Reshaping a minibinder against a bacterial SH3 domain

The target is an SH3 domain-containing protein from Rhodobacterales, and the sequence shown may be just one domain of it.

Target sequence: MGVNRAAPIASLLAGLLAGFAHAQALFTAPAHPLPVRDAPGGDVIGALEPGATPVESTGADGAWLRIGFGERDGWVARDALSPTETPMLAGSQAPDGLLCSGTEPFWSLRLEAATTLRSPDGDGPALTLHGVAPAVGMSAFPARVDYGPLVAVLRPLACADGMSDRTQAWTVDVLDGDRLLTGCCRLSP

Starting binder, a helical protein of 67 residues: NSSSEQEKLWKELYNLIKAGDTDALLEFLEEVKEKNPEFKEIVKLALIYAKFVGNAEIAEEVLKRFA

This is the structural model for those sequences.
Amino acid sequence: MGVNRAAPIASLLAGLLAGFAHAQALFTAPAHPLPVRDAPGGDVIGALEPGATPVESTGADGAWLRIGFGERDGWVARDALSPTETPMLAGSQAPDGLLCSGTEPFWSLRLEAATTLRSPDGDGPALTLHGVAPAVGMSAFPARVDYGPLVAVLRPLACADGMSDRTQAWTVDVLDGDRLLTGCCRLSP
Amino acid sequence: NSSSEQEKLWKELYNLIKAGDTDALLEFLEEVKEKNPEFKEIVKLALIYAKFVGNAEIAEEVLKRFA
Repeated sequence: MGVNRAAPIASLLAGLLAGFAHAQALFTAPAHPLPVRDAPGGDVIGALEPGATPVESTGADGAWLRIGFGERDGWVARDALSPTETPMLAGSQAPDGLLCSGTEPFWSLRLEAATTLRSPDGDGPALTLHGVAPAVGMSAFPARVDYGPLVAVLRPLACADGMSDRTQAWTVDVLDGDRLLTGCCRLSP
Repeated sequence: NSSSEQEKLWKELYNLIKAGDTDALLEFLEEVKEKNPEFKEIVKLALIYAKFVGNAEIAEEVLKRFA
């Protein structure tokens, strides 16, 4: 008489961990200004404000996490940060509130329930999220973020915009009618 | 625990600067100078923290003593 099926519990935990691969990418800074360095263990170039959140990791080197710091990369002590929960877009594995942008041409788009493609030449129509789905055969990414007349294809790949020294954690392509836009996305300012 | 010791140092530095006790801060920095090979970076942090709390007098005194 097998009353307990332990295999489903183990499978569920493994599936949940894989499904939340990006849940640990966000942090909150401590209750004092946190030094920011120009390299792992390098020279101090500034500090994060006390309690700054979200702090988004774009990479790691030992005890150091790479973050965005203004228009450049910064490095902070990993052990000084507290993990922060990442809000998810429409129950998917895509983060809610990603700010996406490109530089040739200039455009921006925030990936959230209601959005607008913005540019220096004017804003596009109001868009409402229709859904988020992974690529066929994939568990989470690349993800198709569907706004109807506009579709974003989102990847958790490090991205540089060619204009700043700042690394962003996400790469995006945007299908906007007849044109294809490309850029980077981030959660932290 | 090098990172834990660094965190304690940063927190103590911030607390002294936030309290505005210039004499206590300068004495603390003299002690830190003798024990820390990256003292130049700690002075940079003190100046950043002084600017953060808006205390120009502390920043000036740190520069006078340790610049």

The site on the target spans a loop from P30 to P33, strand residues L34, P35 and R37, the stretch from V44 to P50, and helical D79 and A80. Every structure and effect on binding here is a model's prediction, not a measurement. Each round makes substitutions in the template, the best binder so far, and is judged against it.

Problem 1. Binder Y14, in helix 1, rests on target H32 and P33, and binder I48, in helix 3, on target G46. What would you expect from Y14->I + I48->W?

Solution. Expect weaker binding, likely. The model cannot place the variant with confidence. Losing a flat ring at 14 or adding bulk at 48 could spoil the fit, but this round cannot separate the two.

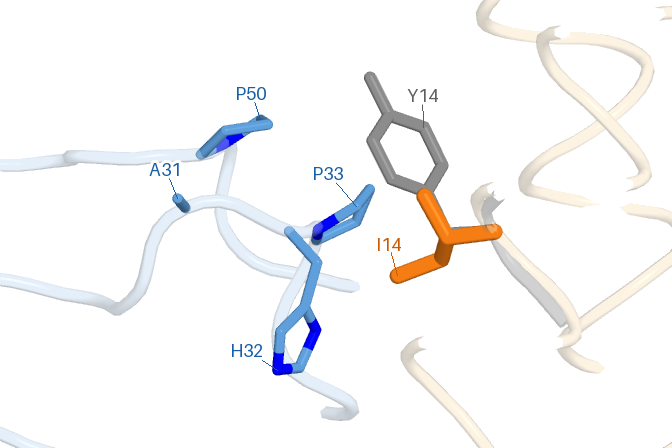
Y14->I laid onto the earlier pose near target H32, P33 and P50, with the old side chain gray, the new one orange and target residues blue. In every panel, a dashed line is a polar contact in that particular model; some don't hold up in repeat predictions, and the text doesn't count them.

Problem 2. Binder E41, in helix 3, lies against the similarly charged target D43 and hydrogen bonds to the backbone of target V44. What verdict would you give E41->Y?

Solution. Very unfavourable; predicted binding falls far, and no reliable pose emerges. Removing a repulsion sounds helpful, but the ring may be too bulky or unable to replace the backbone bond.

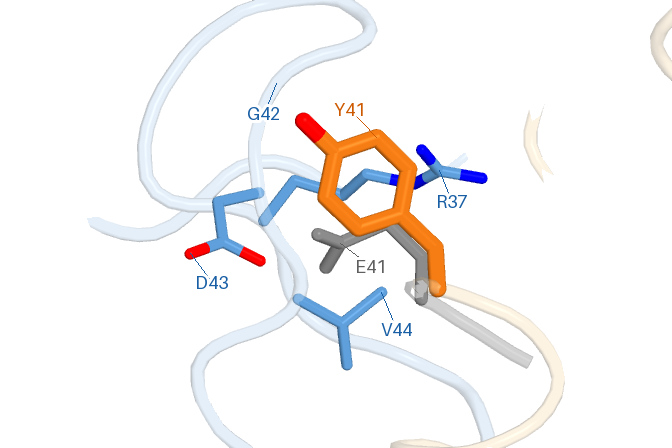
E41->Y near target R37, D43 and V44.

Problem 3. Binder E7, in helix 1, touches and hydrogen bonds to target H32, while binder E41 meets target D43 and V44. Does E7->S + E41->A retain less predicted affinity than the template?

Solution. Yes, far less, and its placement is uncertain. Both short replacements probably fall short of the glutamates' partners, though either could be responsible.

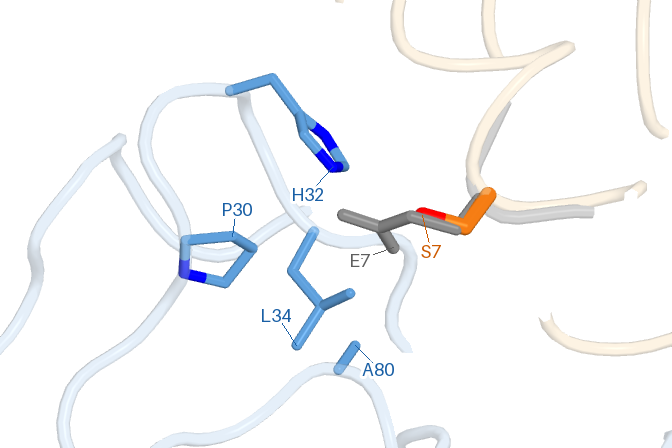
E7->S laid onto the earlier pose near target P30, H32, L34 and A80.

Problem 4. Binder K11, in helix 1, leans on target H32, and binder E38, in a loop, forms a salt bridge with target R37. What would you expect from K11->A + E38->R?

Solution. Expect stronger binding, probably, so this becomes the template. Binder A11 still touches H32, while R38 sits near the like charge of R37. Binder E41 takes over the salt bridge, giving up its V44 backbone bond and its closeness to D43. That rearrangement may explain the gain, but neither substitution is tested alone.

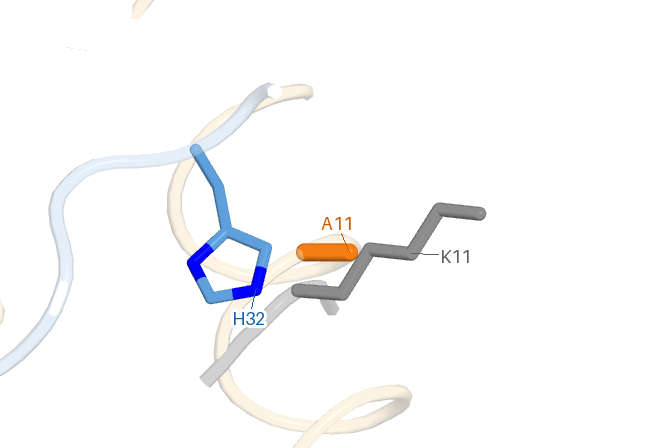
K11->A beside target H32.

Problem 5. Binder W10, in helix 1, covers target H32, L34 and P35. Binder F52, in helix 3, covers target P33, A47, L48 and E49. What verdict would you give W10->E + F52->V?

Solution. Strongly unfavourable; computed binding drops a long way, with no trustworthy pose. Trading two aromatic rings for a charge and a short branch plausibly removes too much nonpolar contact.

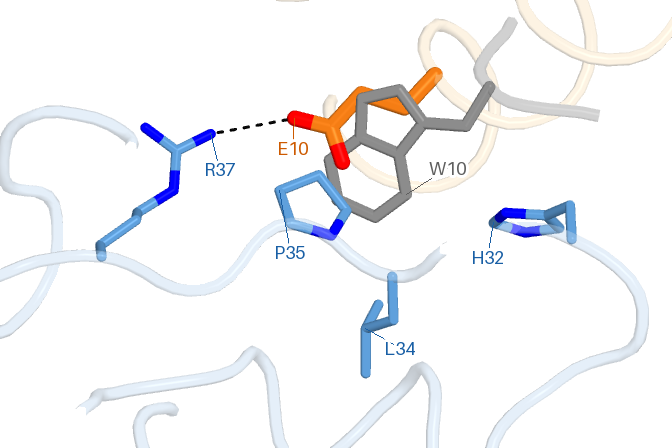
W10->E near target H32, L34, P35 and R37.

Problem 6. Binder S3, in helix 1, now only grazes target D79. Binder E7 hydrogen bonds to target H32 and rests on A80. Does S3->N + E7->W retain less predicted affinity?

Solution. Yes, much less, and the model finds no convincing arrangement. Tryptophan cannot accept a hydrogen bond as glutamate does and may crowd the site, though the asparagine could also contribute.

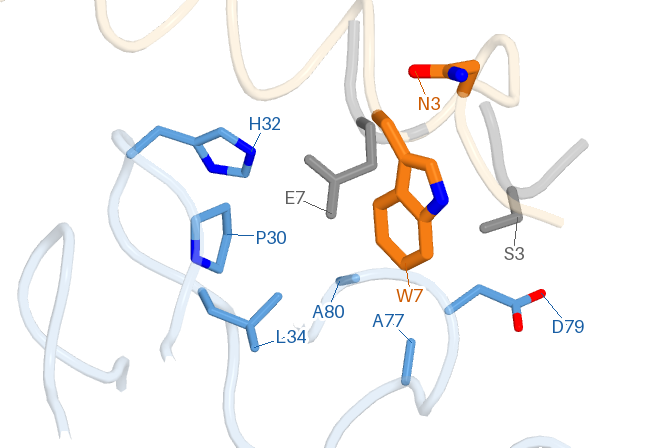
S3->N + E7->W near target H32, D79 and A80.

Problem 7. Binder I48 lies against target G46. What would you expect from I48->T?

Solution. Expect much weaker binding, with the pose left in doubt. Glycine has no side chain, so it exposes a patch of backbone that isoleucine can cover. Threonine is probably too small and polar to do the same.

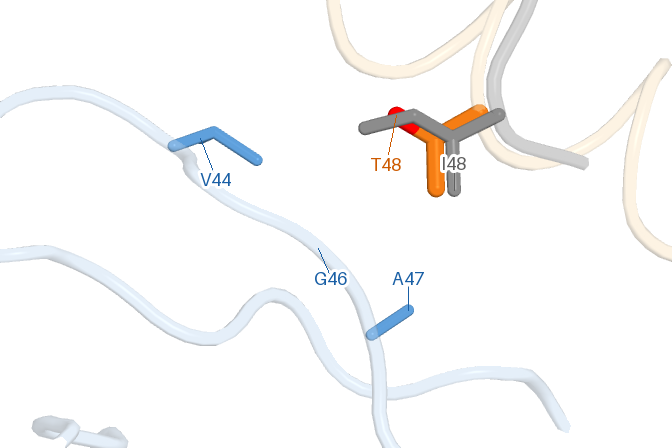
I48->T near target V44, G46 and A47.

Problem 8. Binder F52 contacts target P33, A47, L48 and E49. What verdict would you give F52->Y?

Solution. Very unfavourable; predicted binding goes down sharply, and the variant has no dependable pose. Only a hydroxyl is added, which suggests that this spot lacks room or a polar partner for it.

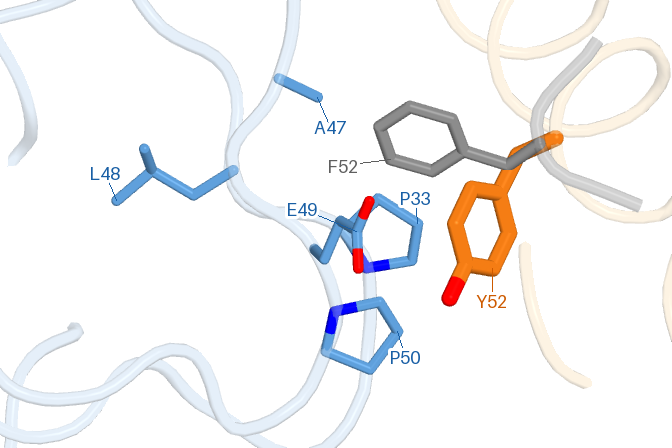
F52->Y near target P33, A47, L48 and E49.

Problem 9. Binder F52 still sits between target P33 and the A47 to E49 stretch. Does F52->M retain less predicted affinity?

Solution. No, it holds far more, and becomes the template. Binder M52 touches P33 and E49 but no longer A47 or L48, so the contacts alone do not explain the gain. A flexible nonpolar chain may settle more easily than a rigid ring.

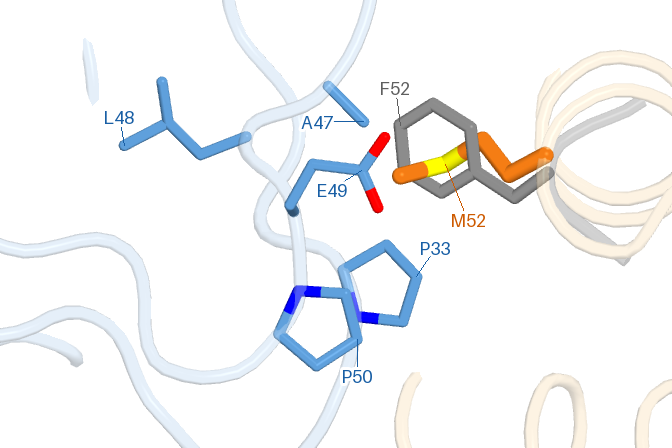
F52->M near target P33, A47, L48 and E49.

Problem 10. In this template, binder E7 rests on target A80, while binder E41 pairs with target R37 and touches V44. What would you expect from E7->K + E41->L?

Solution. Expect far weaker binding. Binder K7 touches D79 and A80 and hydrogen bonds to the D79 backbone, while L41 keeps V44 but loses the salt bridge. Binder K44 leaves target V44 and pairs with D43, binder R38 bonds to the target G41 backbone, and binder M52 reaches A47. These additions apparently fail to repay the loss of the glutamates, whose separate costs remain unknown.

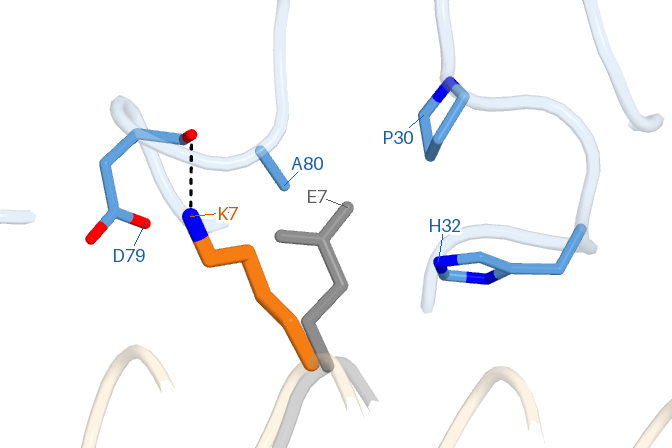
E7->K near target H32, D79 and A80.

Problem 11. Binder Y49, in helix 3, lies on target P33 and hydrogen bonds to its backbone. What verdict would you give Y49->W?

Solution. Strongly unfavourable; modelled binding falls far. Binder W49 touches P33 and P35 but loses the hydrogen bond. Binder W10 also parts from target L34, and binder A11 from H32. The larger ring seems to sacrifice a polar anchor and disturb helix 1.

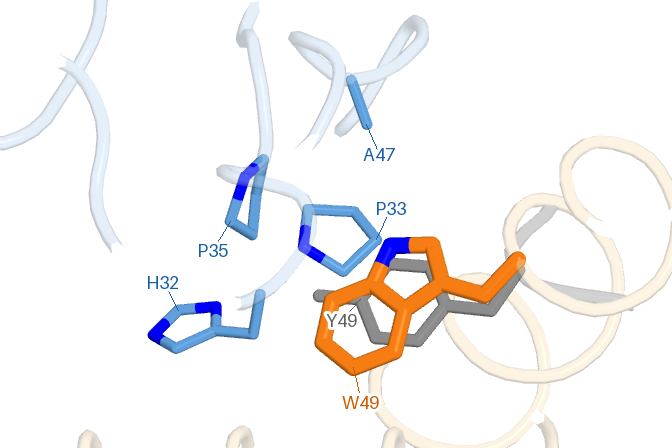
Y49->W near target H32, P33 and P35.

Problem 12. Binder M52 touches target P33 and E49. Does M52->Q retain less predicted affinity?

Solution. Yes, far less. Binder Q52 keeps only P33. Glutamine is about as long and flexible as methionine, so its polar amide is the likely problem, in keeping with the tyrosine result at this position.

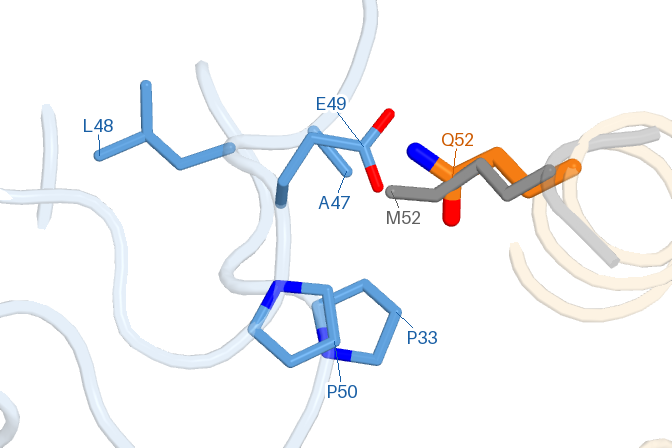
M52->Q near target P33, A47 and E49.

Problem 13. Binder N1, at the chain's tip, has no stable contact with the target, and binder W10 covers target H32, L34 and P35. What would you expect from N1->Q + W10->Y?

Solution. Expect stronger binding, probably, and the template takes on both substitutions. Binder Y10 gives up L34, keeps H32 and P35, and adds a hydrogen bond to target R37. Since Q1 makes no lasting contact, the tyrosine is the likelier cause, although it is not tested alone.

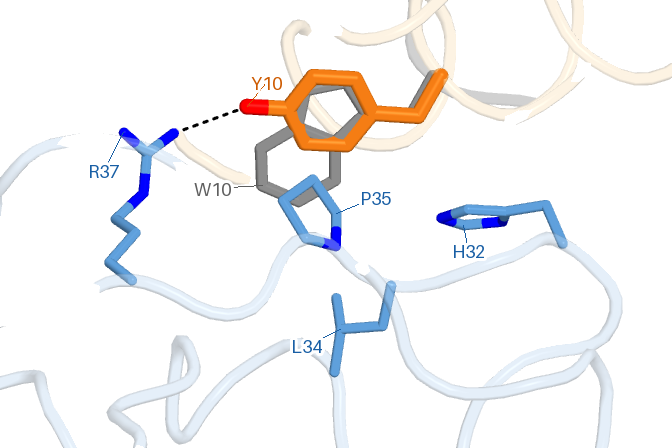
W10->Y near target H32, L34, P35 and R37.

Problem 14. Binder S4, in helix 1, does not consistently touch the target. What verdict would you give S4->A?

Solution. Neutral; predicted binding is about flat, and the template stays. Binder A4 likewise makes no stable contact. Neighbouring S3 loses its hydrogen bond to target D79, which suggests that this bond contributes little.

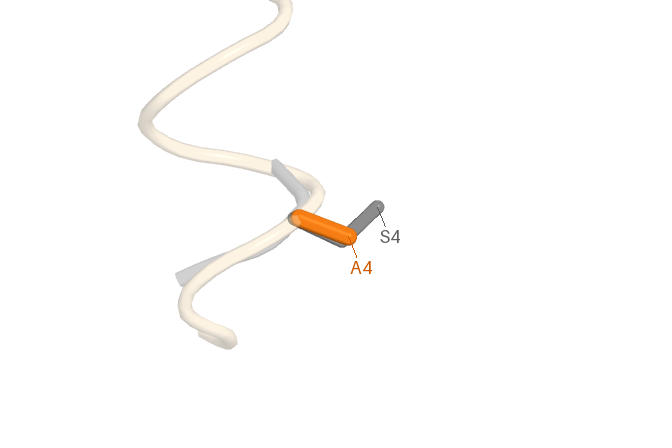
S4->A, with no target residue close enough to draw.

Problem 15. Binder E60, in helix 4, has no regular partner on the target. Does E60->K retain less predicted affinity?

Solution. No, it retains about the same, and the template is unchanged. Binder K60 finds no partner either, so the reversed charge is presumably too remote to matter.

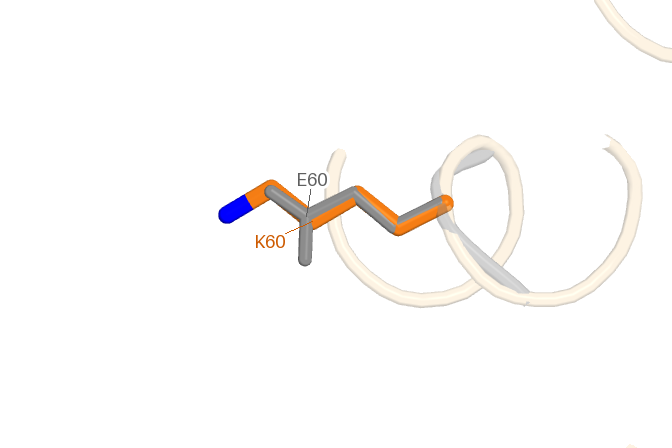
E60->K, with no target residue near enough to show.

Problem 16. Binder S3 hydrogen bonds to target D79, and binder Y14 rests on target H32, P33 and P50. What would you expect from S3->F + Y14->V?

Solution. Expect much weaker binding, with no clear pose. Valine probably cannot span the surface that tyrosine covers, echoing round 1, but a bulky ring at 3 could also interfere.

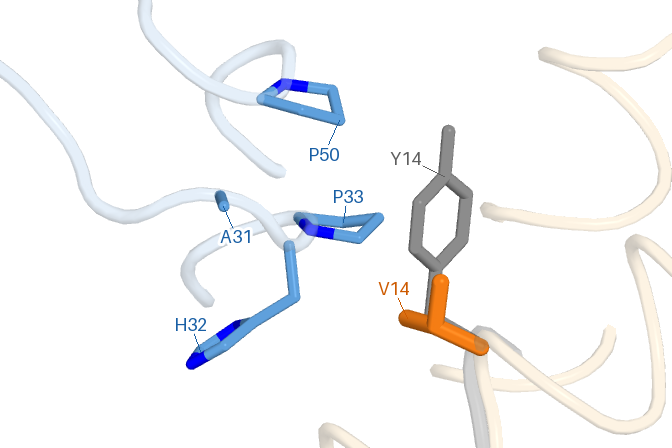
Y14->V near target A31, H32, P33 and P50.

The best design comes from round 13 and carries N1->Q + W10->Y + K11->A + E38->R + F52->M. Its predicted binding is far better than that of the starting binder, and its interface is modelled with confidence.

Final binder: QSSSEQEKLYAELYNLIKAGDTDALLEFLEEVKEKNPRFKEIVKLALIYAKMVGNAEIAEEVLKRFA

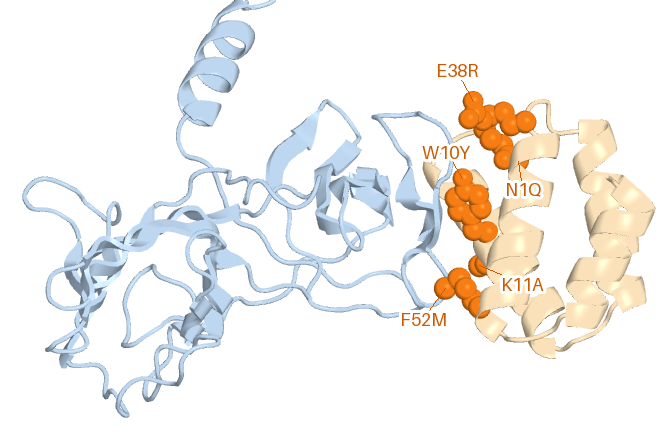
The whole final complex, with the target pale blue, the binder pale orange and side chains that differ from the start as orange spheres.

The predictions favour a binder that covers the target's H32 to P35 stretch with aromatic rings. Tyrosine suits binder position 10, where it also reaches target R37, and position 49, where it bonds to the P33 backbone. It is worth keeping at 14 too, though that position changes only alongside others. Binder helix 3 supplies aliphatic contacts: L45 on target P35 and V44, isoleucine at 48 on G46, and flexible methionine at 52 on P33 and E49.

Among the charged positions, the models favour glutamate at binder 41, paired with target R37 in designs carrying A11 and R38. Glutamate at 7, beside target H32, also looks worth keeping, on evidence from paired substitutions only. Binder positions 4 and 60 tolerate the substitutions tried. The predictions argue against polar ends at 52, threonine at 48, tryptophan at 49 and tyrosine at 41, and less certainly against branched aliphatic residues at 14 or an acid at 10.